The binder covers a patch on an ArsR-type helix-turn-helix protein, where a mostly helical surface of small, nonpolar and positively charged side chains adjoins arginine-rich strands and a loop. The starting design lays its second and third helices across this patch.

Target sequence: MTGNVGGFEDPSAEVLGEAAAAFGLLASAARLHLMWALSQGESDVTHLAARVGGALPAVSQHLAKLKLAGLVNCRREGRRQVYYVGDPDVVTVVRVMVGQLTARSQHALAPVRELRGTGG

Starting binder: PKYEKMLKIAKRFAKKNNNPEINDSMEVLIDLVDELASYDEYDDEEIVQIIIEMVALIAEDYPEEAASIEELLADMRAVLQ

Predicted structure:
Amino acid sequence: MTGNVGGFEDPSAEVLGEAAAAFGLLASAARLHLMWALSQGESDVTHLAARVGGALPAVSQHLAKLKLAGLVNCRREGRRQVYYVGDPDVVTVVRVMVGQLTARSQHALAPVRELRGTGG
Amino acid sequence: PKYEKMLKIAKRFAKKNNNPEINDSMEVLIDLVDELASYDEYDDEEIVQIIIEMVALIAEDYPEEAASIEELLADMRAVLQ
Repeated sequence: MTGNVGGFEDPSAEVLGEAAAAFGLLASAARLHLMWALSQGESDVTHLAARVGGALPAVSQHLAKLKLAGLVNCRREGRRQVYYVGDPDVVTVVRVMVGQLTARSQHALAPVRELRGTGG
Repeated sequence: PKYEKMLKIAKRFAKKNNNPEINDSMEVLIDLVDELASYDEYDDEEIVQIIIEMVALIAEDYPEEAASIEELLADMRAVLQ
């Protein structure tokens, strides 16, 4: 088998645009916290708000944006809307990024690297 | 209760509005209000405040639609009279 078949092609502009939009949504601590919570199991708005310490209006709007972008889904159980992350790749992205930083925080005695303006 | 009138206004807005992103946010709002109204812990004033805050957040997220969302807010605030 040759090593140059497939895999080398850049993603389309459409794929890159959709990915960039999704990462833009994740560039919010509040939305990351919600994604982290949902990566561990499904929940509803009131339990999510209590868990992340957010107001119901703000948490609901965050969930609406995440749902629009396809990062979360919901299903109705009676009058309750249950949110979940259906795509295991999305769960993996959230867990890797947040999990790495959580590990650093649990080693709080480790020195915090101070970055000085390299390049200038 | 006043939240029910606001909910009807929200549903009417969602039927007329052409922006699917705003409609998704409106559906989330409507579903949340239905859920909260089923709990004994939330009274009319609390639900009304939640609706108004959610619509204000939608207005912040969609400034190109500010005129229609401000009209929605004005209709909802008229219920408080």

Every structure and binding outcome here comes from prediction, and none has been measured. Each candidate carries one or two binder mutations and is compared with the template, the best design so far.

## Position 28

What does Val28→Phe do in helix 2, where valine rests against the target's Ser60 and Ala64? Predicted affinity falls. The ring adds target Leu63 and Tyr83, but binder Leu57 loses target Ala58, so accommodating the bulk may disturb packing elsewhere.

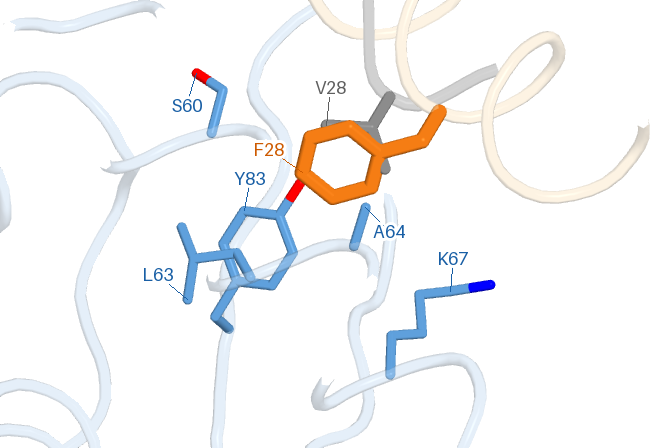
Val28→Phe near target Ser60, Leu63, Ala64 and Tyr83, with the old side chain gray, the new one orange and target residues blue. The close-ups each come from a single predicted structure, whose polar contacts are dashed; the discussion ignores those that don't recur across predictions.

## Two serines

How do Ser25→His and Ser38→Gly fare? In helix 2, Ser25 grazes the target's Gln61 and Ala64, while Ser38 lies against its Arg79. The modelled interface improves, and this candidate becomes the template.

His25 settles on Ala64 and Gly38 only brushes Arg79. Binder Asp34 gains a salt bridge to target Arg76, and binder Leu57 trades target Ala58 for a backbone hydrogen bond with Gln61. Either mutation could be responsible.

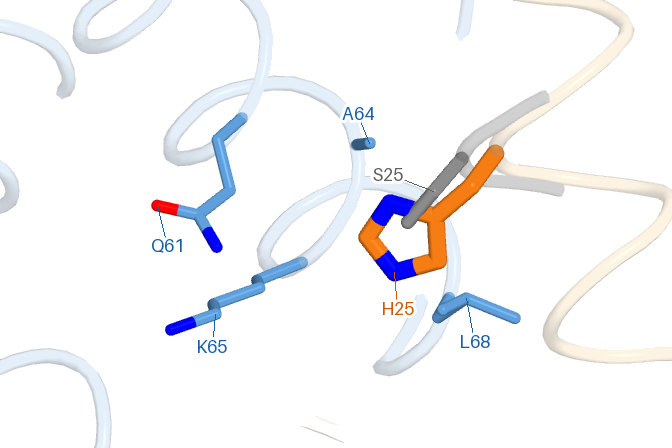
Ser25→His beside target Gln61, Ala64, Lys65 and Leu68.

## Positions 35 and 57

What follows from Glu35→Ala with Leu57→Phe? Glu35, in helix 2, sits near the target's like-charged Asp44, lies along Arg79 and Arg80, and hydrogen-bonds to the Gln81 backbone. Leu57, in helix 3, meets target Pro57 and Gln61.

Predicted affinity falls sharply, and the binder cannot be placed with confidence. Lost polar contacts or crowding by the ring could explain it.

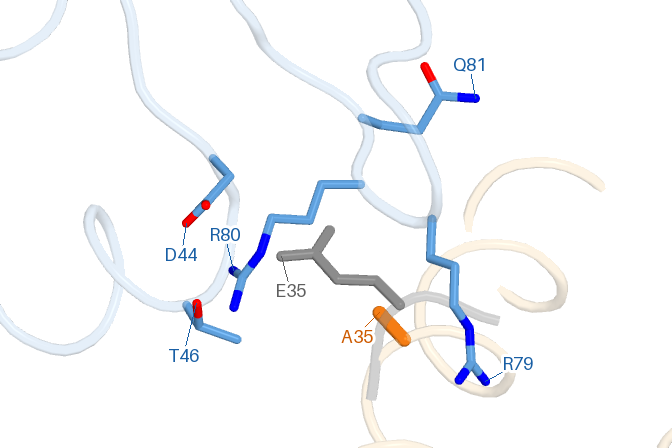
Glu35→Ala with target Asp44, Arg79, Arg80 and Gln81.

## Two aspartates

Where do Asp24→Trp and Asp34→Thr lead? These helix 2 residues touch target Leu68 and pair with target Arg76, respectively. Predicted affinity holds about level, so the template stays.

Trp24 spreads over the target's Ala64, Lys67, Leu68 and Cys74 and hydrogen-bonds to the Ala64 backbone, while Thr34 gives up the salt bridge. A gain and a loss may be cancelling.

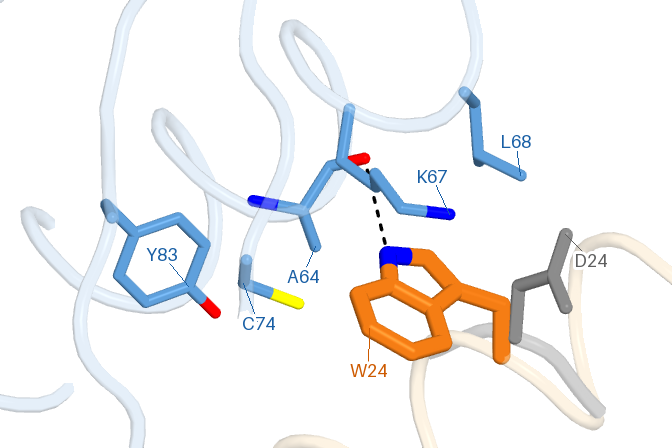
Asp24→Trp among target Ala64, Lys67, Leu68 and Cys74.

## Two valines

What about Glu35→Val and Glu53→Val? Glu35 lies along the target's Arg79 and Arg80, and Glu53, in helix 3, leans on its Pro57. The modelled interface deteriorates badly, leaving no reliable pose. Valine is short, uncharged and less comfortable in helices, which could matter at either site.

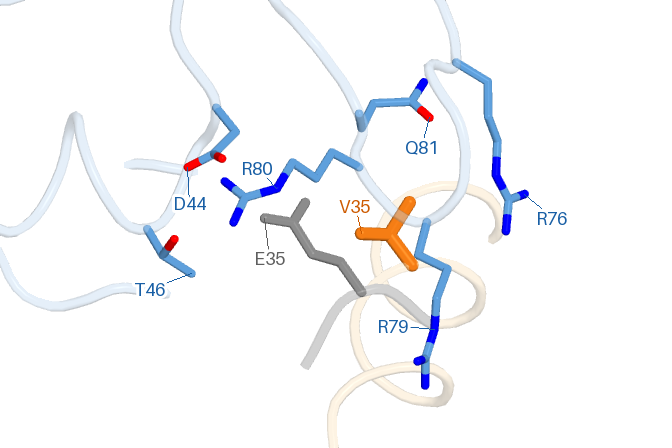
Glu35→Val near target Asp44, Arg76, Arg79 and Arg80.

## Positions 42 and 53

How does the binder respond to Tyr42→Leu and Glu53→Ala? The tyrosine reaches from a loop to target Leu56, next to the proline that Glu53 touches. Predicted affinity falls steeply, again without a trustworthy placement. Both replacements are smaller and may leave this nonpolar patch poorly covered.

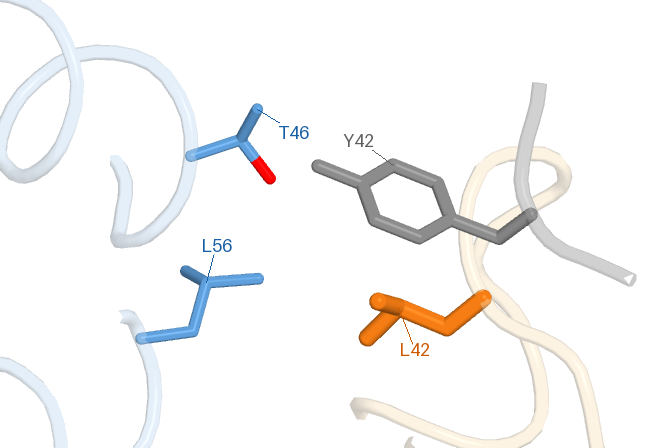
Tyr42→Leu beside target Thr46 and Leu56.

## Positions 21 and 36

What comes of Glu21→Asp and Leu36→Ile? From opposite ends of helix 2, the original residues touch target Leu68 and Leu56, respectively. The modelled interface deteriorates.

Asp21 still reaches Leu68, but Ile36 loses Leu56 and just skims target Thr46. Isoleucine branches closer to the backbone than leucine, so shape is a plausible cause, though the pair is not separated.

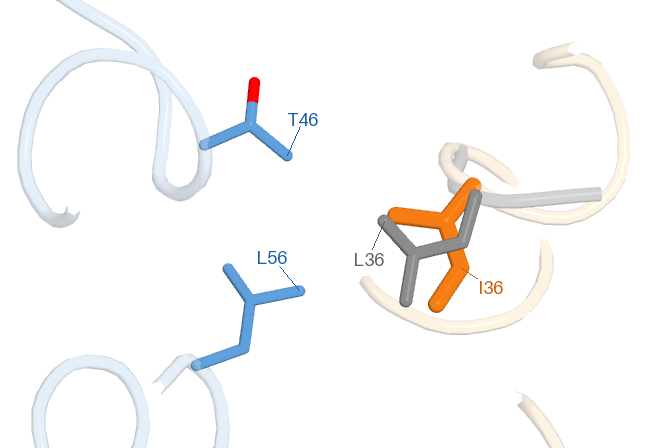
Leu36→Ile near target Thr46 and Leu56.

## Positions 21 and 53

What is the effect of Glu21→Lys, against target Leu68, together with Glu53→Ser, against target Pro57? Predicted affinity falls a long way. Both contacts survive, so they do not explain it. One possibility is that a more positive binder suits this basic surface less well.

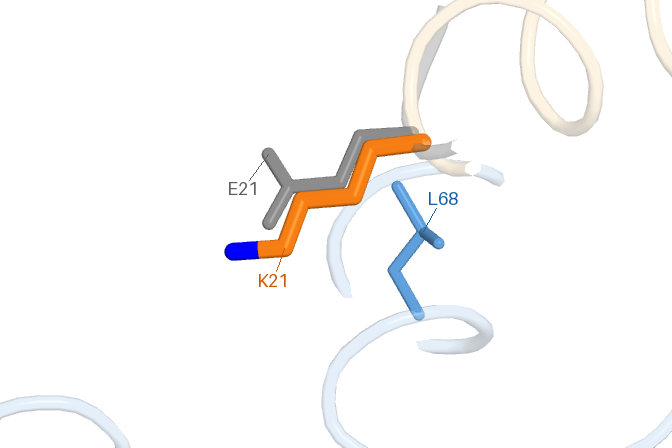
Glu21→Lys next to target Leu68.

## Two amides

How do Glu35→Gln and Glu53→Asn compare with the acids that touch the target's Arg79–Arg80 pair and Pro57? The modelled interface deteriorates severely.

Gln35 keeps both arginines and hydrogen-bonds to target Asp44 and Thr46, though no longer to the Gln81 backbone. Asn53 stays on Pro57. With so much contact retained, the missing negative charges are a reasonable suspect.

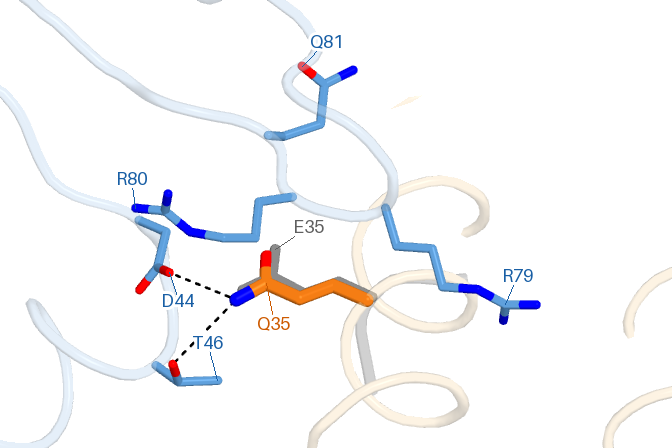
Glu35→Gln among target Asp44, Thr46, Arg79 and Arg80.

## Position 24

What does Asp24→Phe do alone, given that the aspartate touches only target Leu68? Predicted affinity rises, and the mutation joins the template.

Phe24 covers the target's Ala64, Lys67 and Leu68. Two nonpolar residues and the hydrocarbon stem of a lysine probably suit a ring better than a short acid, as the tryptophan contacts also suggested.

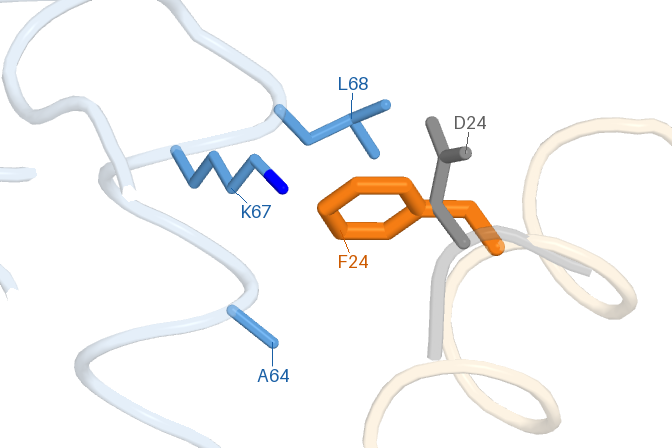
Asp24→Phe against target Ala64, Lys67 and Leu68.

## Positions 24 and 50

What happens with Phe24→Leu and Ile50→Val? The ring covers target Ala64, Lys67 and Leu68, while Ile50, in helix 3, rests on target Pro57. The modelled interface is essentially unchanged, and the template is kept. Both smaller residues retain those partners, suggesting that position 24 needs nonpolar bulk more than aromaticity.

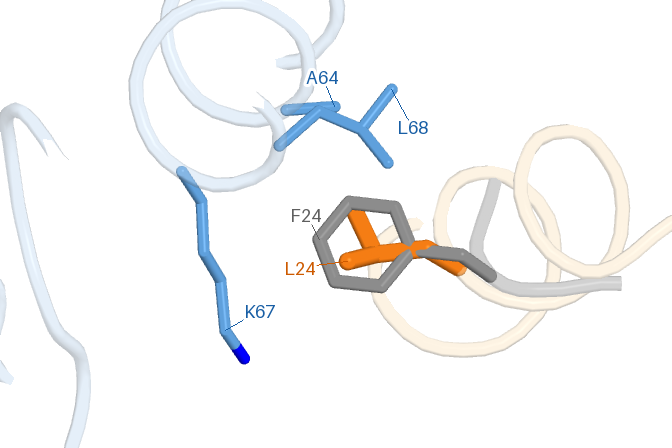
Phe24→Leu with target Ala64, Lys67 and Leu68.

## Neighbours in helix 2

How do Glu35→Ser and Leu36→Phe play out, where the old residues meet the target's Arg79–Gln81 stretch and Leu56? There is a large fall in predicted affinity.

Phe36 keeps Leu56, but Ser35 scarcely reaches Arg79, and binder Asp34 loses its salt bridge to target Arg76. A weaker hold on the arginines is a likely cause, though the ring may contribute.

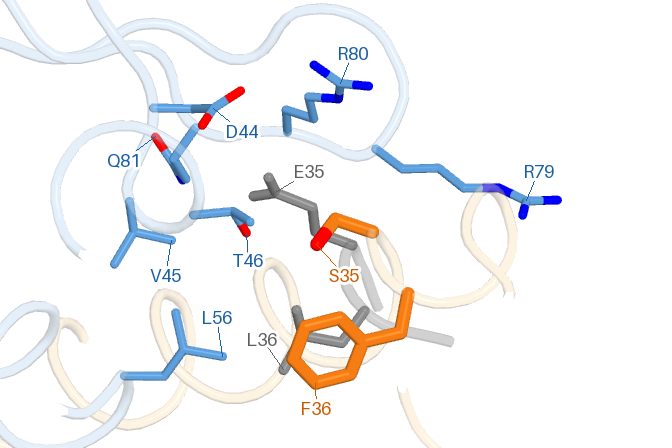
Glu35→Ser and Leu36→Phe near target Leu56, Arg79, Arg80 and Gln81.

## Positions 31 and 61

What do Asp31→Ser and Asp61→Ser change? Asp31, in helix 2, pairs with target Arg76 and touches Gln81. Asp61, in helix 3, pairs with target Lys65 and hydrogen-bonds to Gln61. The modelled interface deteriorates drastically.

Ser31 hardly reaches its partners, and Ser61 makes only a hydrogen bond to Lys65. Losing two salt bridges probably accounts for it, in unknown shares.

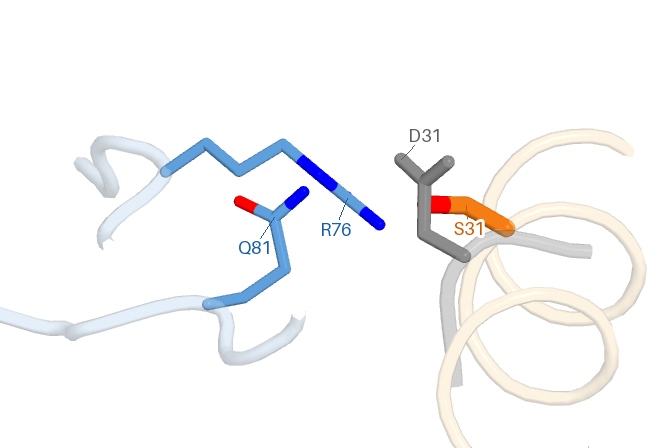
Asp31→Ser beside target Arg76 and Gln81.

## Position 39

What about Tyr39→Glu, at a loop residue that only brushes the target's Thr46 and Arg80? Predicted affinity falls. The glutamate finds no lasting partner, and the contacts offer little explanation. Extra negative charge is evidently not favored everywhere.

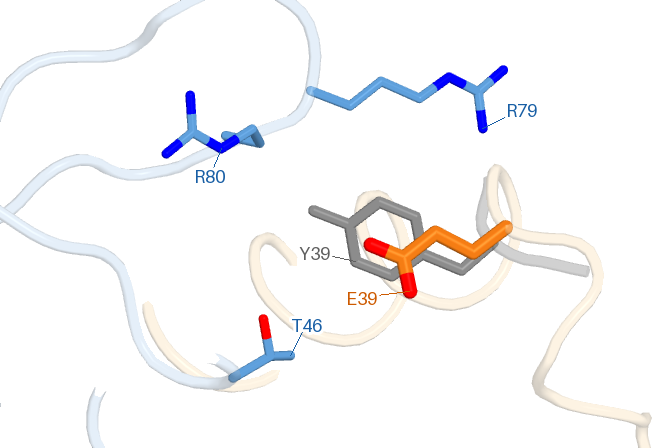
Tyr39→Glu near target Thr46, Arg79 and Arg80.

## Positions 35 and 58

How do Glu35→Arg and Ile58→His fare? Glu35 sits between the target's Asp44 and its arginines, and Ile58, in helix 3, grazes target Gln61. The modelled interface deteriorates greatly.

Arg35 forms a salt bridge with Asp44, but the pose shifts: binder Phe24 leaves target Ala64 and Leu68, and binder Val28 leaves Ala64 too. His58 has no stable partner. The new ion pair may come at the expense of nonpolar packing, or histidine may unsettle the binder's fold.

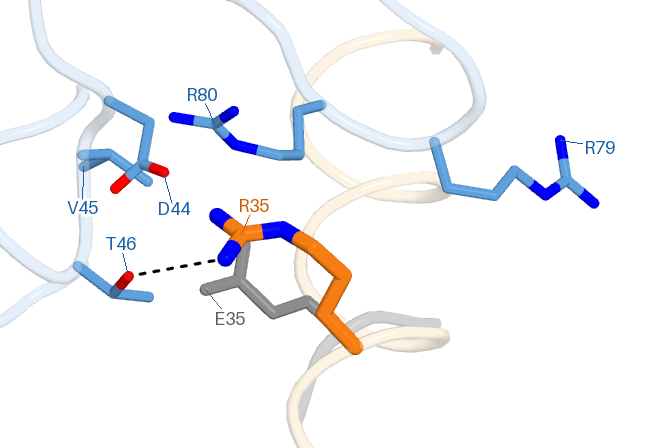
Glu35→Arg near target Asp44, Thr46, Arg79 and Arg80, with the old binder laid onto the new pose.

## Positions 28 and 49

What does Val28→Phe do alongside Gln49→Asn? Val28 now rests on target Ala64, while Gln49, in helix 3, has no regular contact with the target. Predicted affinity rises, and both mutations enter the template.

Phe28 touches the target's Ser60, Leu63, Ala64, Lys67 and Tyr83, while Asn49 stays clear of the interface. The same ring lowered predicted affinity in the starting design, so its value may depend on the mutations acquired since, such as nearby Phe24 and His25, or on an indirect effect of Asn49.

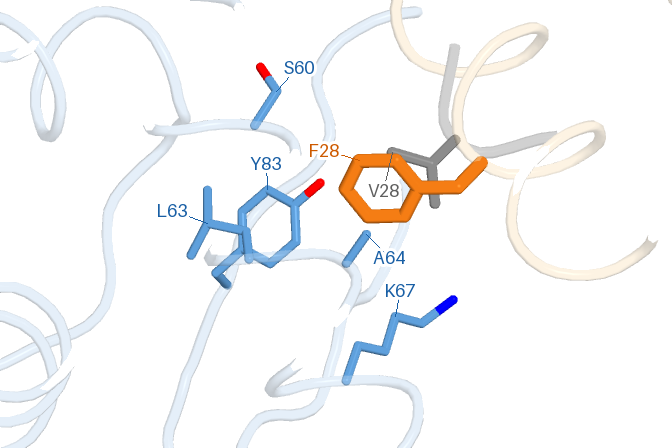
Val28→Phe among target Ser60, Leu63, Ala64, Lys67 and Tyr83.

## Lysine at 28

What follows when Phe28→Lys replaces the ring spanning target Ser60, Leu63, Ala64, Lys67 and Tyr83? The modelled interface deteriorates. Lysine makes only glancing contacts and loses Leu63 and Lys67. In this template, a broad nonpolar side chain seems to fit better than a flexible, charged one.

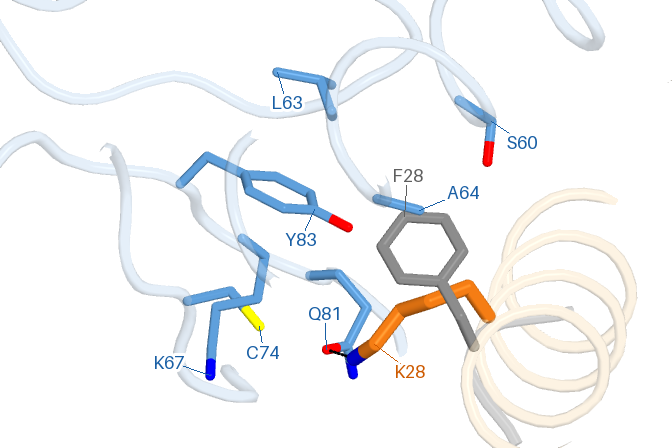
Phe28→Lys near target Ser60, Leu63, Ala64, Lys67 and Tyr83.

## Serine at 39

And Tyr39→Ser, where the loop tyrosine lightly touches target Thr46 and Arg80? Predicted affinity barely moves, so the template stands. Serine makes no persistent contact. The ring therefore looks dispensable, and the earlier glutamate penalty probably reflects that residue's own properties, perhaps its charge.

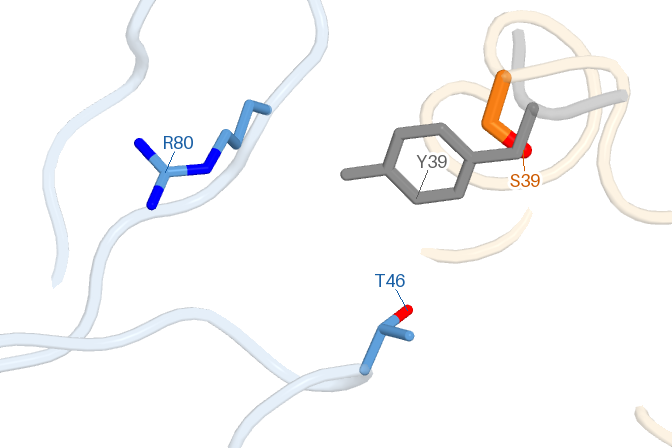
Tyr39→Ser beside target Thr46 and Arg80.

## What this target wants

The best design carries Asp24→Phe, Ser25→His, Val28→Phe, Ser38→Gly and Gln49→Asn. Its modelled interface is confidently placed and far better than the starting one.

Final binder: PKYEKMLKIAKRFAKKNNNPEINFHMEFLIDLVDELAGYDEYDDEEIVNIIIEMVALIAEDYPEEAASIEELLADMRAVLQ

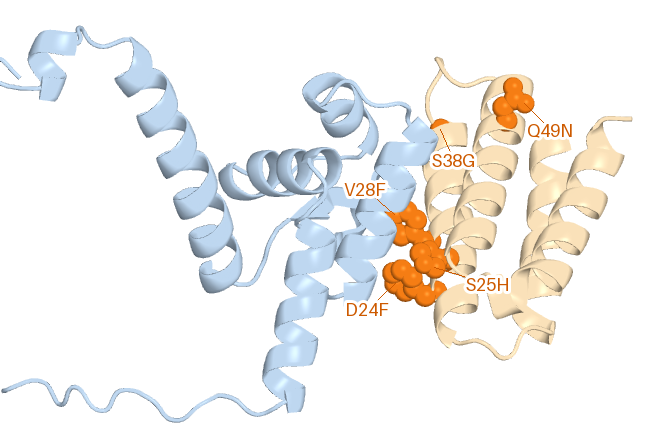
The final complex, with the target pale blue, the binder pale orange and side chains that differ from the start as orange spheres.

The predictions favor nonpolar bulk at binder position 24, over the target's Ala64, Lys67 and Leu68. Phenylalanine at 28 extends that cover toward target Leu63 and Tyr83, but is favored only in the later setting, with Phe24, His25, Gly38 and Asn49 present. Binder Leu36, Tyr42, Ile50 and Met54 cover the target's Leu56–Pro57 patch, while binder Leu57 rests on target Gln61.

They also favor keeping particular acids: binder Asp31 and Asp34 against target Arg76, Asp61 against target Lys65, and Glu35 along target Arg79 and Arg80. Every candidate replacing binder Glu35 or Glu53 falls far behind, although each carries a second mutation.

The changes to avoid, by these predictions, are stripping away those acids, lysine at 28 and glutamate at 39. Extra contacts alone do not guarantee higher predicted affinity, so each side chain needs judging in the design that carries it.